The binder covered a stretch of strands and adjoining loops on a META domain-containing protein from Arthrobacter. On this surface, arginines and a methionine projected from the strands, beside a loop rich in methionine.

Target sequence: MRTRFTFLALALLLGAAACAADPGGSGSPASPDDSGSGGPSPSSSAAGSAAGTWGNPENTREPSLELHEDGRLTGTDGCNRLMGQWALEEGKVIFKEVAMTMMACPDVDQWLASAVSAVPAADTLLVYDGAGNEIGTLTR

Starting design, a 64-residue minibinder: QNYTKEEVKKMSDEYYEKFVKKNPKYEKNFEKIYYNFEKAVKEEDEKLLQELAEFFLESIKQHQ

The binder's second helix lay along target Gln85 and the loop from Glu97 to Met102, while its third crossed Arg72, Arg81 and Met83. All structures and outcomes here were computed, and none was measured experimentally. Each trial made replacements in the template, the best design up to that point, and was compared with it.

## Trial 1

The replacements were Asn36 to Leu, Lys47 to Asp and Glu51 to Asp. Asn36 had touched target Met83 and hydrogen-bonded to Gln85 and the Glu97 backbone. Lys47 had rested against the similarly charged Arg72, while Glu51 had formed a salt bridge with that arginine and touched Thr74.

The modelled interface deteriorated. In a shifted pose, Asp51 kept the salt bridge, and Asp47 touched Arg72 but lay near the target's negative Asp70. Leu36 met only Gln85. Its side chain cannot form hydrogen bonds, a likely cost.

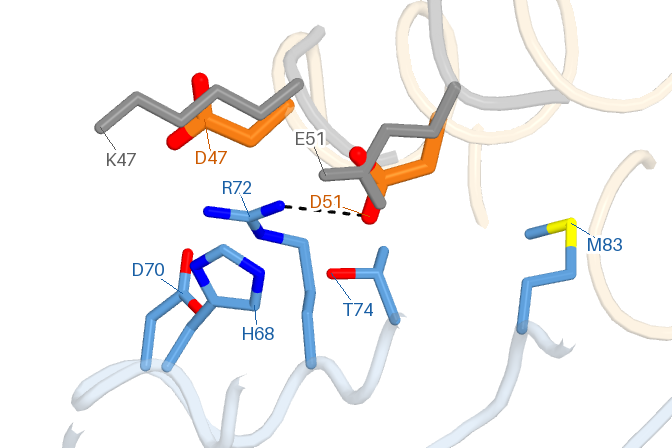
Glu51 to Asp and Lys47 to Asp near target Asp70, Arg72 and Thr74, with old side chains gray, new ones orange and target residues blue. The close-ups each come from a single predicted structure, whose polar contacts are dashed; the text goes by what most predictions agree on, which may be fewer bonds.

## Trial 2

Binder Tyr26 went to Val, Glu27 to Trp and Leu48 to Arg. Tyr26 had leaned on target Met102 and Leu48 on Arg72; Glu27 had no consistent partner.

A large deterioration followed, and the modelled binder had no reliable placement. Arg48 may have repelled Arg72, and valine may have been too short to reach Met102.

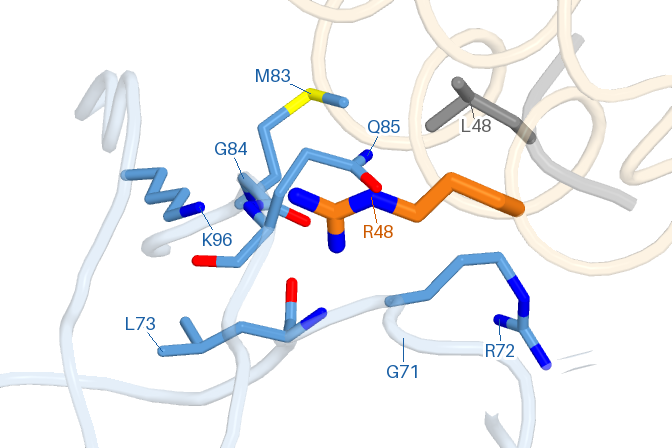
Leu48 to Arg near target Arg72 and Met83, with the variant overlaid on the template's pose.

## Trial 3

On the third helix, Glu54 became Ile, Phe55 became Trp and Glu58 became Tyr. Both glutamates had formed salt bridges with target Arg81, and Phe55 had nestled among Arg81, Met83, Ala99, Met100 and Thr101.

The modelled interface deteriorated sharply, leaving the pose uncertain. Arg81 lost its acidic partners just as a larger ring arrived beside it, and either change could have been responsible.

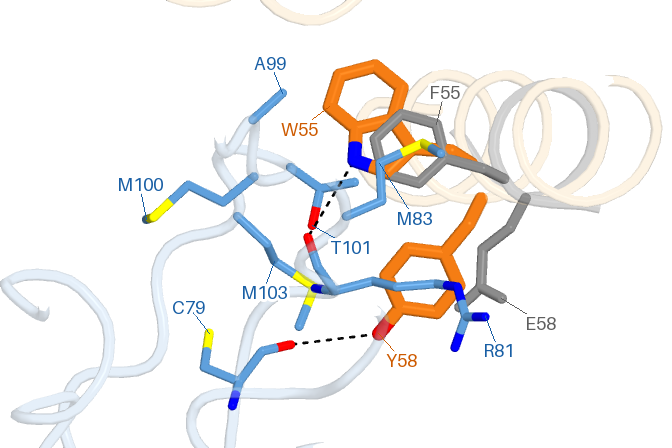
Phe55 to Trp and Glu58 to Tyr with target Arg81, Met83 and Ala99 to Thr101.

## Trial 4

Ser12 to Ala was paired with Lys47 to Asp. Ser12, on the first helix, had made no lasting contact with the target, whereas Lys47 had touched Arg72.

The modelled interface deteriorated greatly, and no dependable pose emerged. Removing a positive charge beside an arginine would ordinarily seem helpful, and the contacts did not explain the result.

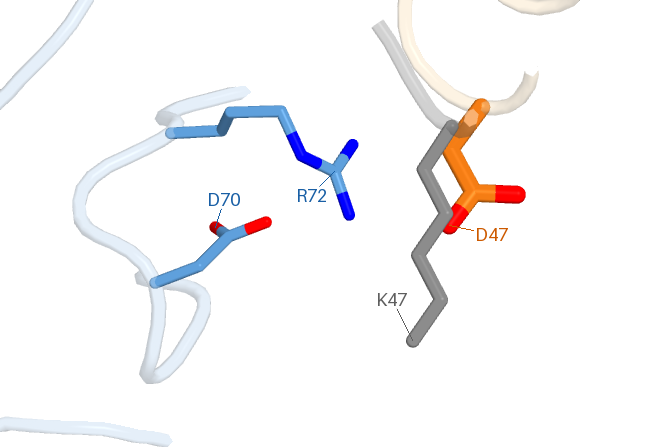
Lys47 to Asp beside target Asp70 and Arg72.

## Trial 5

This trial combined Tyr26 to Phe, Tyr35 to Glu and Phe55 to Val. The tyrosines had touched target Met102 and Glu97, respectively, and Phe55 had sat between Met83 and the methionine-rich loop.

The deterioration was severe, with no trustworthy arrangement of the modelled complex. Valine probably left much of the phenyl ring's space empty, and Glu35 may have repelled Glu97.

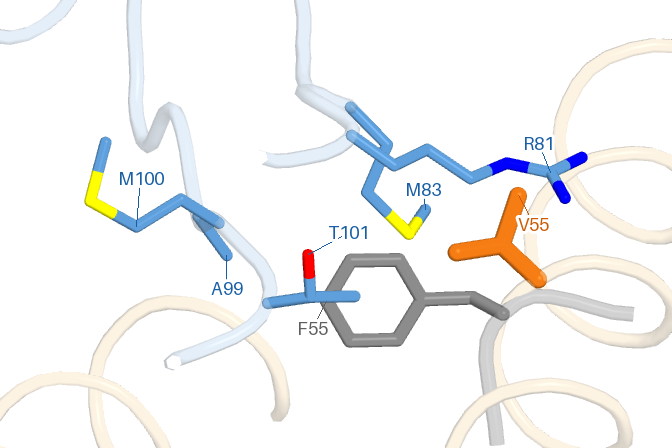
Phe55 to Val near target Arg81, Met83 and Ala99 to Thr101, with the variant placed on the template's pose.

## Trial 6

Asn36 to Leu and Lys47 to Asp were tried as a pair. Asn36 had hydrogen-bonded to target Gln85 and the Glu97 backbone, and Lys47 had lain against Arg72.

The modelled interface deteriorated badly, and the binder's position became unclear. Trial 1 had differed only by also carrying Asp51 and had fared less poorly, suggesting that the shorter acid helped in this background.

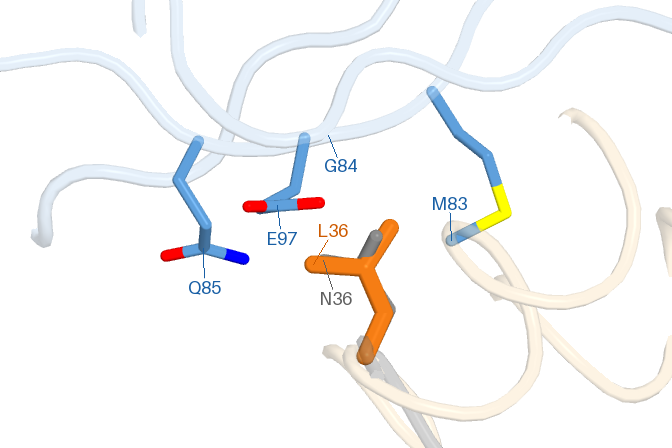
Asn36 to Leu near target Met83, Gln85 and Glu97, with the variant superimposed on the template's pose.

## Trial 7

Binder Glu31, which had no regular target contact, became Phe. Glu54, a salt-bridge partner of target Arg81, became Asp.

The pair brought a steep deterioration of the modelled interface, with no credible pose. Aspartate may have fallen short of Arg81, although the new hydrophobic ring at position 31 could also have mattered.

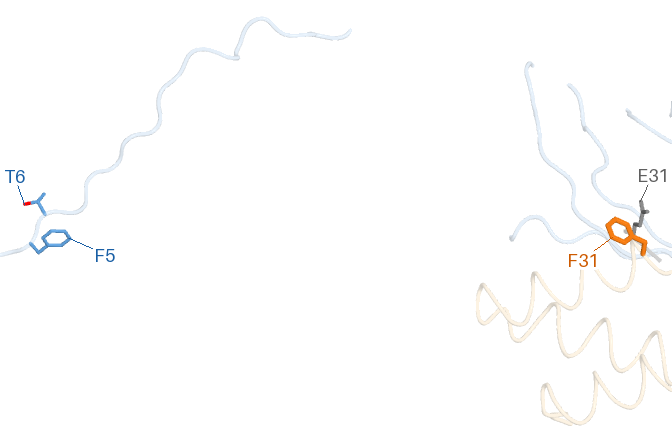
Glu31 to Phe, shown with target Phe5 and Thr6.

## Trial 8

The replacements were Glu27 to Gln, Phe30 to Val and Leu48 to Trp. Of the old residues, only Leu48 had consistently touched the target, at Arg72.

The modelled interface deteriorated. Trp48 reached Arg72, Thr74 and Met83, and in the shifted pose binder Glu43 and Asp45 formed salt bridges with Arg72. However, binder Lys39 came near that positive charge and Asn36 left Met83. The bulky ring may have displaced its neighbours, or losing Phe30 may have unsettled the binder's fold.

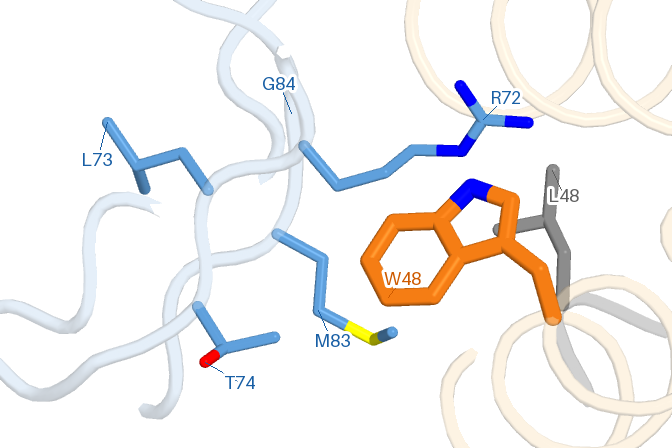
Leu48 to Trp near target Arg72, Thr74 and Met83, with the old binder overlaid on the new pose.

## Trial 9

Tyr35 went to Asn, Asp45 to Glu and Leu48 to Asp. Tyr35 had rested on target Glu97 and Leu48 on Arg72, while Asp45, in a binder loop, had sat near the similarly charged Asp70.

The modelled interface deteriorated heavily, and the binder could not be placed with confidence. Lost packing at positions 35 and 48 plausibly outweighed any attraction between Asp48 and Arg72.

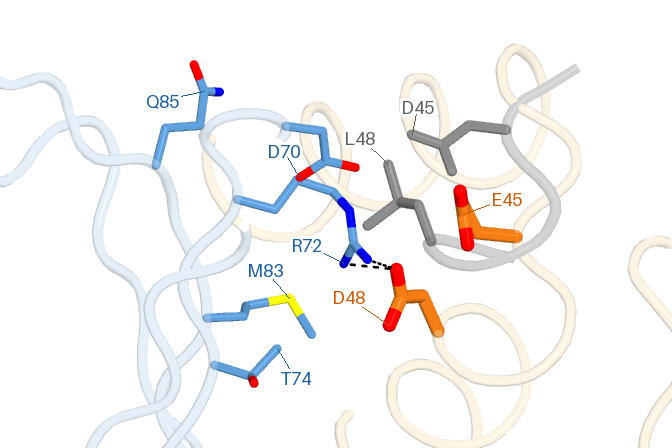
Leu48 to Asp and Asp45 to Glu near target Asp70, Arg72 and Met83.

## Trial 10

Binder Lys39, which had touched target Gln85, was replaced by Tyr. Asp45, close to target Asp70, was replaced by Gln.

The result was a deterioration of the modelled interface. Tyr39 still met Gln85, Gln45 only grazed Asp70 and Arg72, and binder Asn36 lost touch with Met83. Any relief from removing the negative charge was apparently too small to compensate.

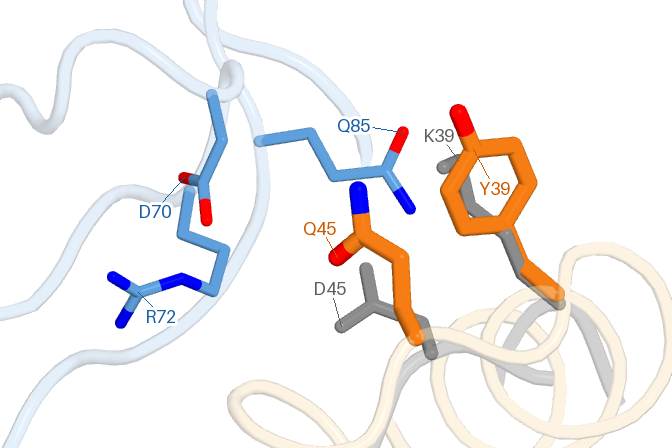
Asp45 to Gln and Lys39 to Tyr with target Asp70, Arg72 and Gln85.

## Trial 11

Lys47 to Asp and Glu51 to Asp were joined by Leu52 to Val. Lys47 had touched target Arg72, Glu51 had formed a salt bridge with it, and Leu52 had pressed against Met83.

The modelled interface improved greatly, and this design became the template, carrying all three replacements forward. Asp47 touched Arg72, though still near Asp70, while Asp51 kept the salt bridge and Val52 the Met83 contact. The pose shifted, bringing binder Lys25 onto Met102. Shorter side chains may have let the helix seat better. Trial 1 had contained the same aspartates, so keeping Asn36, introducing Val52, or both made the difference.

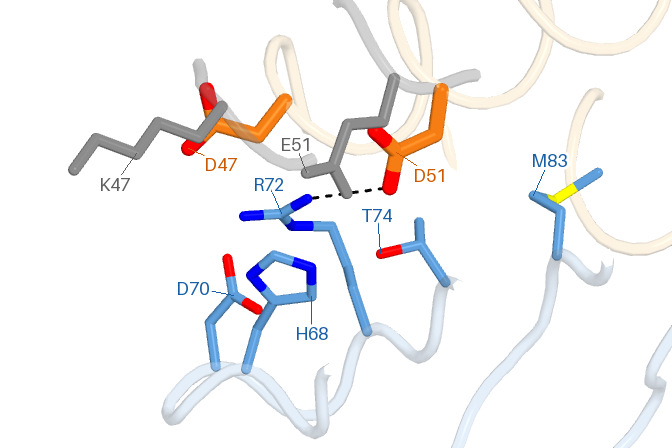
Glu51 to Asp and Lys47 to Asp near target Asp70, Arg72, Thr74 and Met83.

## Trial 12

Asn36 became Phe, and Asp47 returned to Lys. Asn36 had retained its hydrogen bonds to target Gln85 and the Glu97 backbone, and Asp47 had touched Arg72.

A large deterioration of the modelled interface resulted. Phe36 spread over Met83, Gly84 and Gln85 without those bonds, and Lys47 scarcely reached Arg72. The ring's packing was probably a poor substitute for polar anchoring, though the restored positive charge may have contributed.

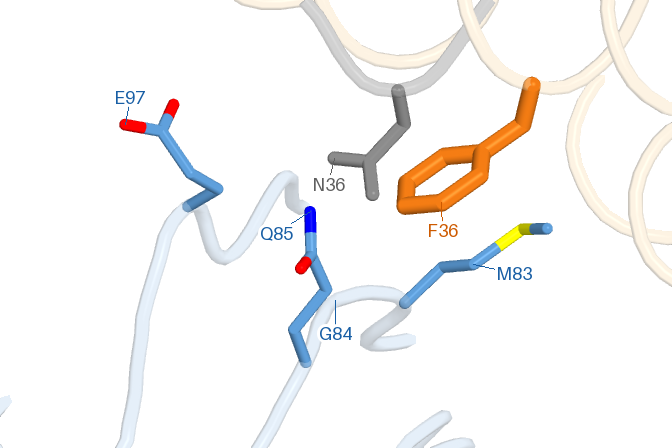
Asn36 to Phe among target Met83, Gly84, Gln85 and Glu97.

## Trial 13

Asn29 to Tyr was combined with Glu58 to Asp. Asn29 had touched target Ala99 and Met102 and hydrogen-bonded to the Met100 backbone. In this template, Glu58 had simply lain against Arg81.

The modelled interface deteriorated. Asp58 gained a salt bridge with Arg81, but Tyr29 touched only Met102, and binder Val52 lost Met83. The missing backbone hydrogen bond was a likely cost.

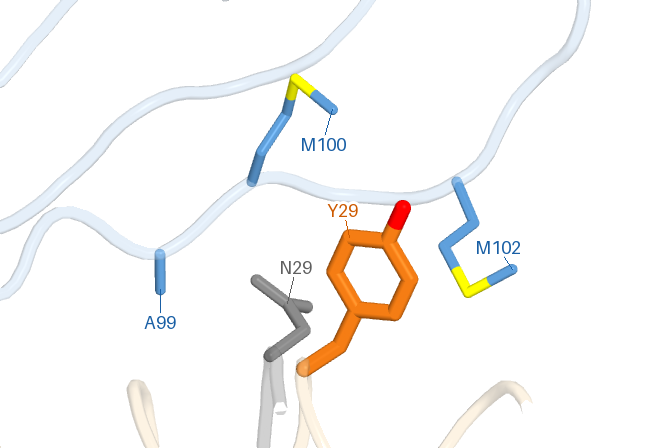
Asn29 to Tyr beside target Ala99, Met100 and Met102.

## Trial 14

Tyr26 went to Phe, Lys32 to Gln and Asp51 to Ala. Tyr26 had touched target Met102, and Lys32 had run along Glu97, Val98 and Ala99. Lys32 and Asp51 had formed salt bridges with Glu97 and Arg72, respectively.

The modelled interface deteriorated drastically, leaving no well-defined pose. Removing charge pairs from both contacting helices at once was a plausible cause.

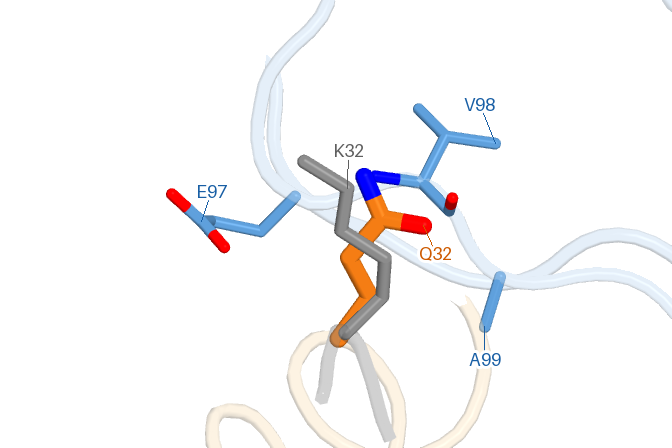
Lys32 to Gln alongside target Glu97, Val98 and Ala99.

## Trial 15

On the second helix, Tyr26 became His and Ile33 became Ala. Tyr26 had leaned on target Met102, whereas Ile33 now only brushed Met83 and Ala99.

The modelled interface improved, and the template took on both replacements. His26 kept the Met102 contact, and Ala33 remained marginal. As the pose shifted, binder Asn29 packed against Met100, Asp51 reached Thr74 and Glu58 reached Thr101, while Lys25 and Asn29 left Met102. Reduced bulk may have let the helices settle more snugly, but neither replacement was tested alone.

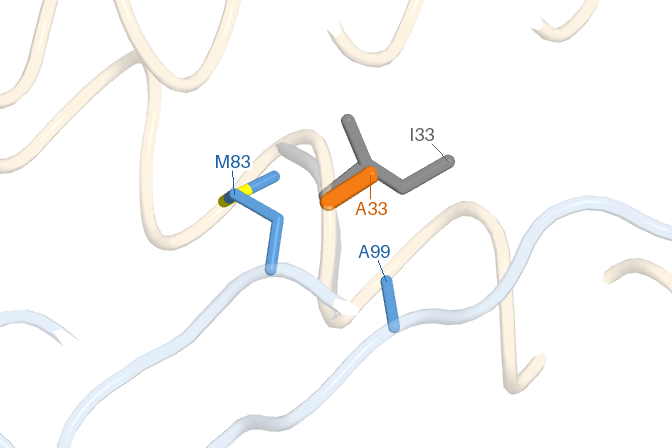
Ile33 to Ala near target Met83 and Ala99, with the old binder overlaid on the new pose.

## Trial 16

Asn36 to Phe and Asp47 to Lys were applied to the updated template. Asn36 had again been hydrogen-bonded to target Gln85 and the Glu97 backbone, with Asp47 against Arg72.

The modelled interface deteriorated steeply. Phe36 covered Met83, Gly84, Gln85 and Glu97, while Lys47 put its positive charge beside Arg72. As in trial 12, broader packing apparently failed to offset lost hydrogen bonds and a poorer charge match.

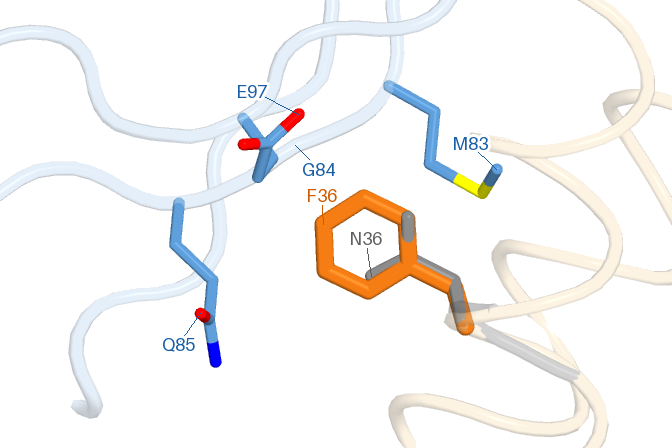
Asn36 to Phe near target Met83, Gln85 and Glu97, with the old binder placed on the new pose.

## Trial 17

The replacements were Ala33 to Phe, Asn36 to Gln and Val52 to Phe. Ala33 had skimmed target Met83 and Ala99, Asn36 had bridged Gln85 and the Glu97 backbone, and Val52 had touched Met83.

The modelled interface deteriorated severely, and the pose could not be established. All three side chains grew around Met83, so crowding was likely. Glutamine's extra length may also have misplaced its amide.

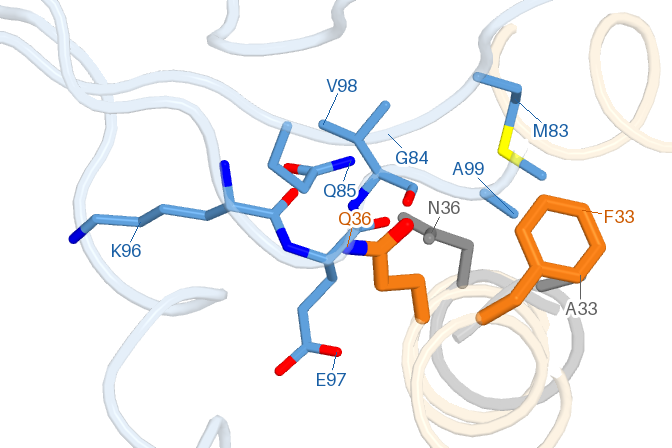
Asn36 to Gln and Ala33 to Phe near target Met83, Gln85, Glu97 and Ala99, with the variant overlaid on the template's pose.

## The best design and what the target wants

The best design came from trial 15 and carried His26, Ala33, Asp47, Asp51 and Val52. Its modelled interface was confidently predicted and greatly improved over the start.

Final sequence: QNYTKEEVKKMSDEYYEKFVKKNPKHEKNFEKAYYNFEKAVKEEDEDLLQDVAEFFLESIKQHQ

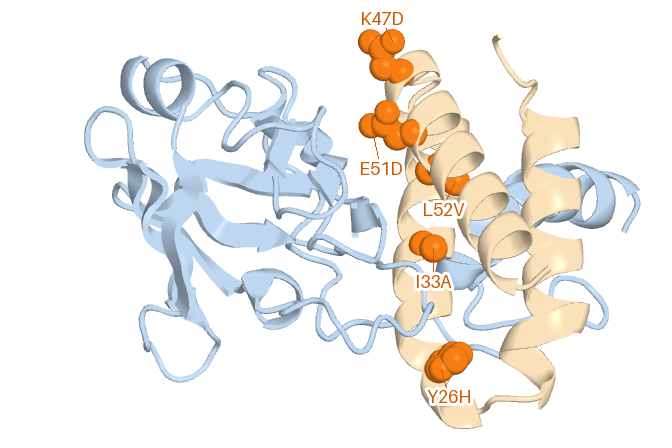
The final complex, with the target pale blue, the binder pale orange and side chains differing from the start as orange spheres.

Because replacements always came in groups, the preferences at single positions remained inferences. The predictions favored short amides at binder positions 29 and 36, where asparagines hydrogen-bonded to the target's Met100 backbone and to Gln85 and the Glu97 backbone. They favored Phe55 between target Met83 and the loop, with compact Ala33 and Val52 nearby. Along that loop, binder Lys32 and Tyr35 met Glu97, His26 met Met102, and Gln62 hydrogen-bonded to Thr101.

At target Arg72, the predictions favored a salt bridge from Asp51 and packing from Leu48, with Asp47 succeeding only alongside Asp51 and Val52. Glutamates at binder positions 54 and 58, near Arg81, were best retained. The predictions disfavored designs that crowded Met83 with new rings, resized Phe55, put a charge at position 48, removed salt bridges or traded the asparagines' hydrogen bonds for hydrophobic bulk.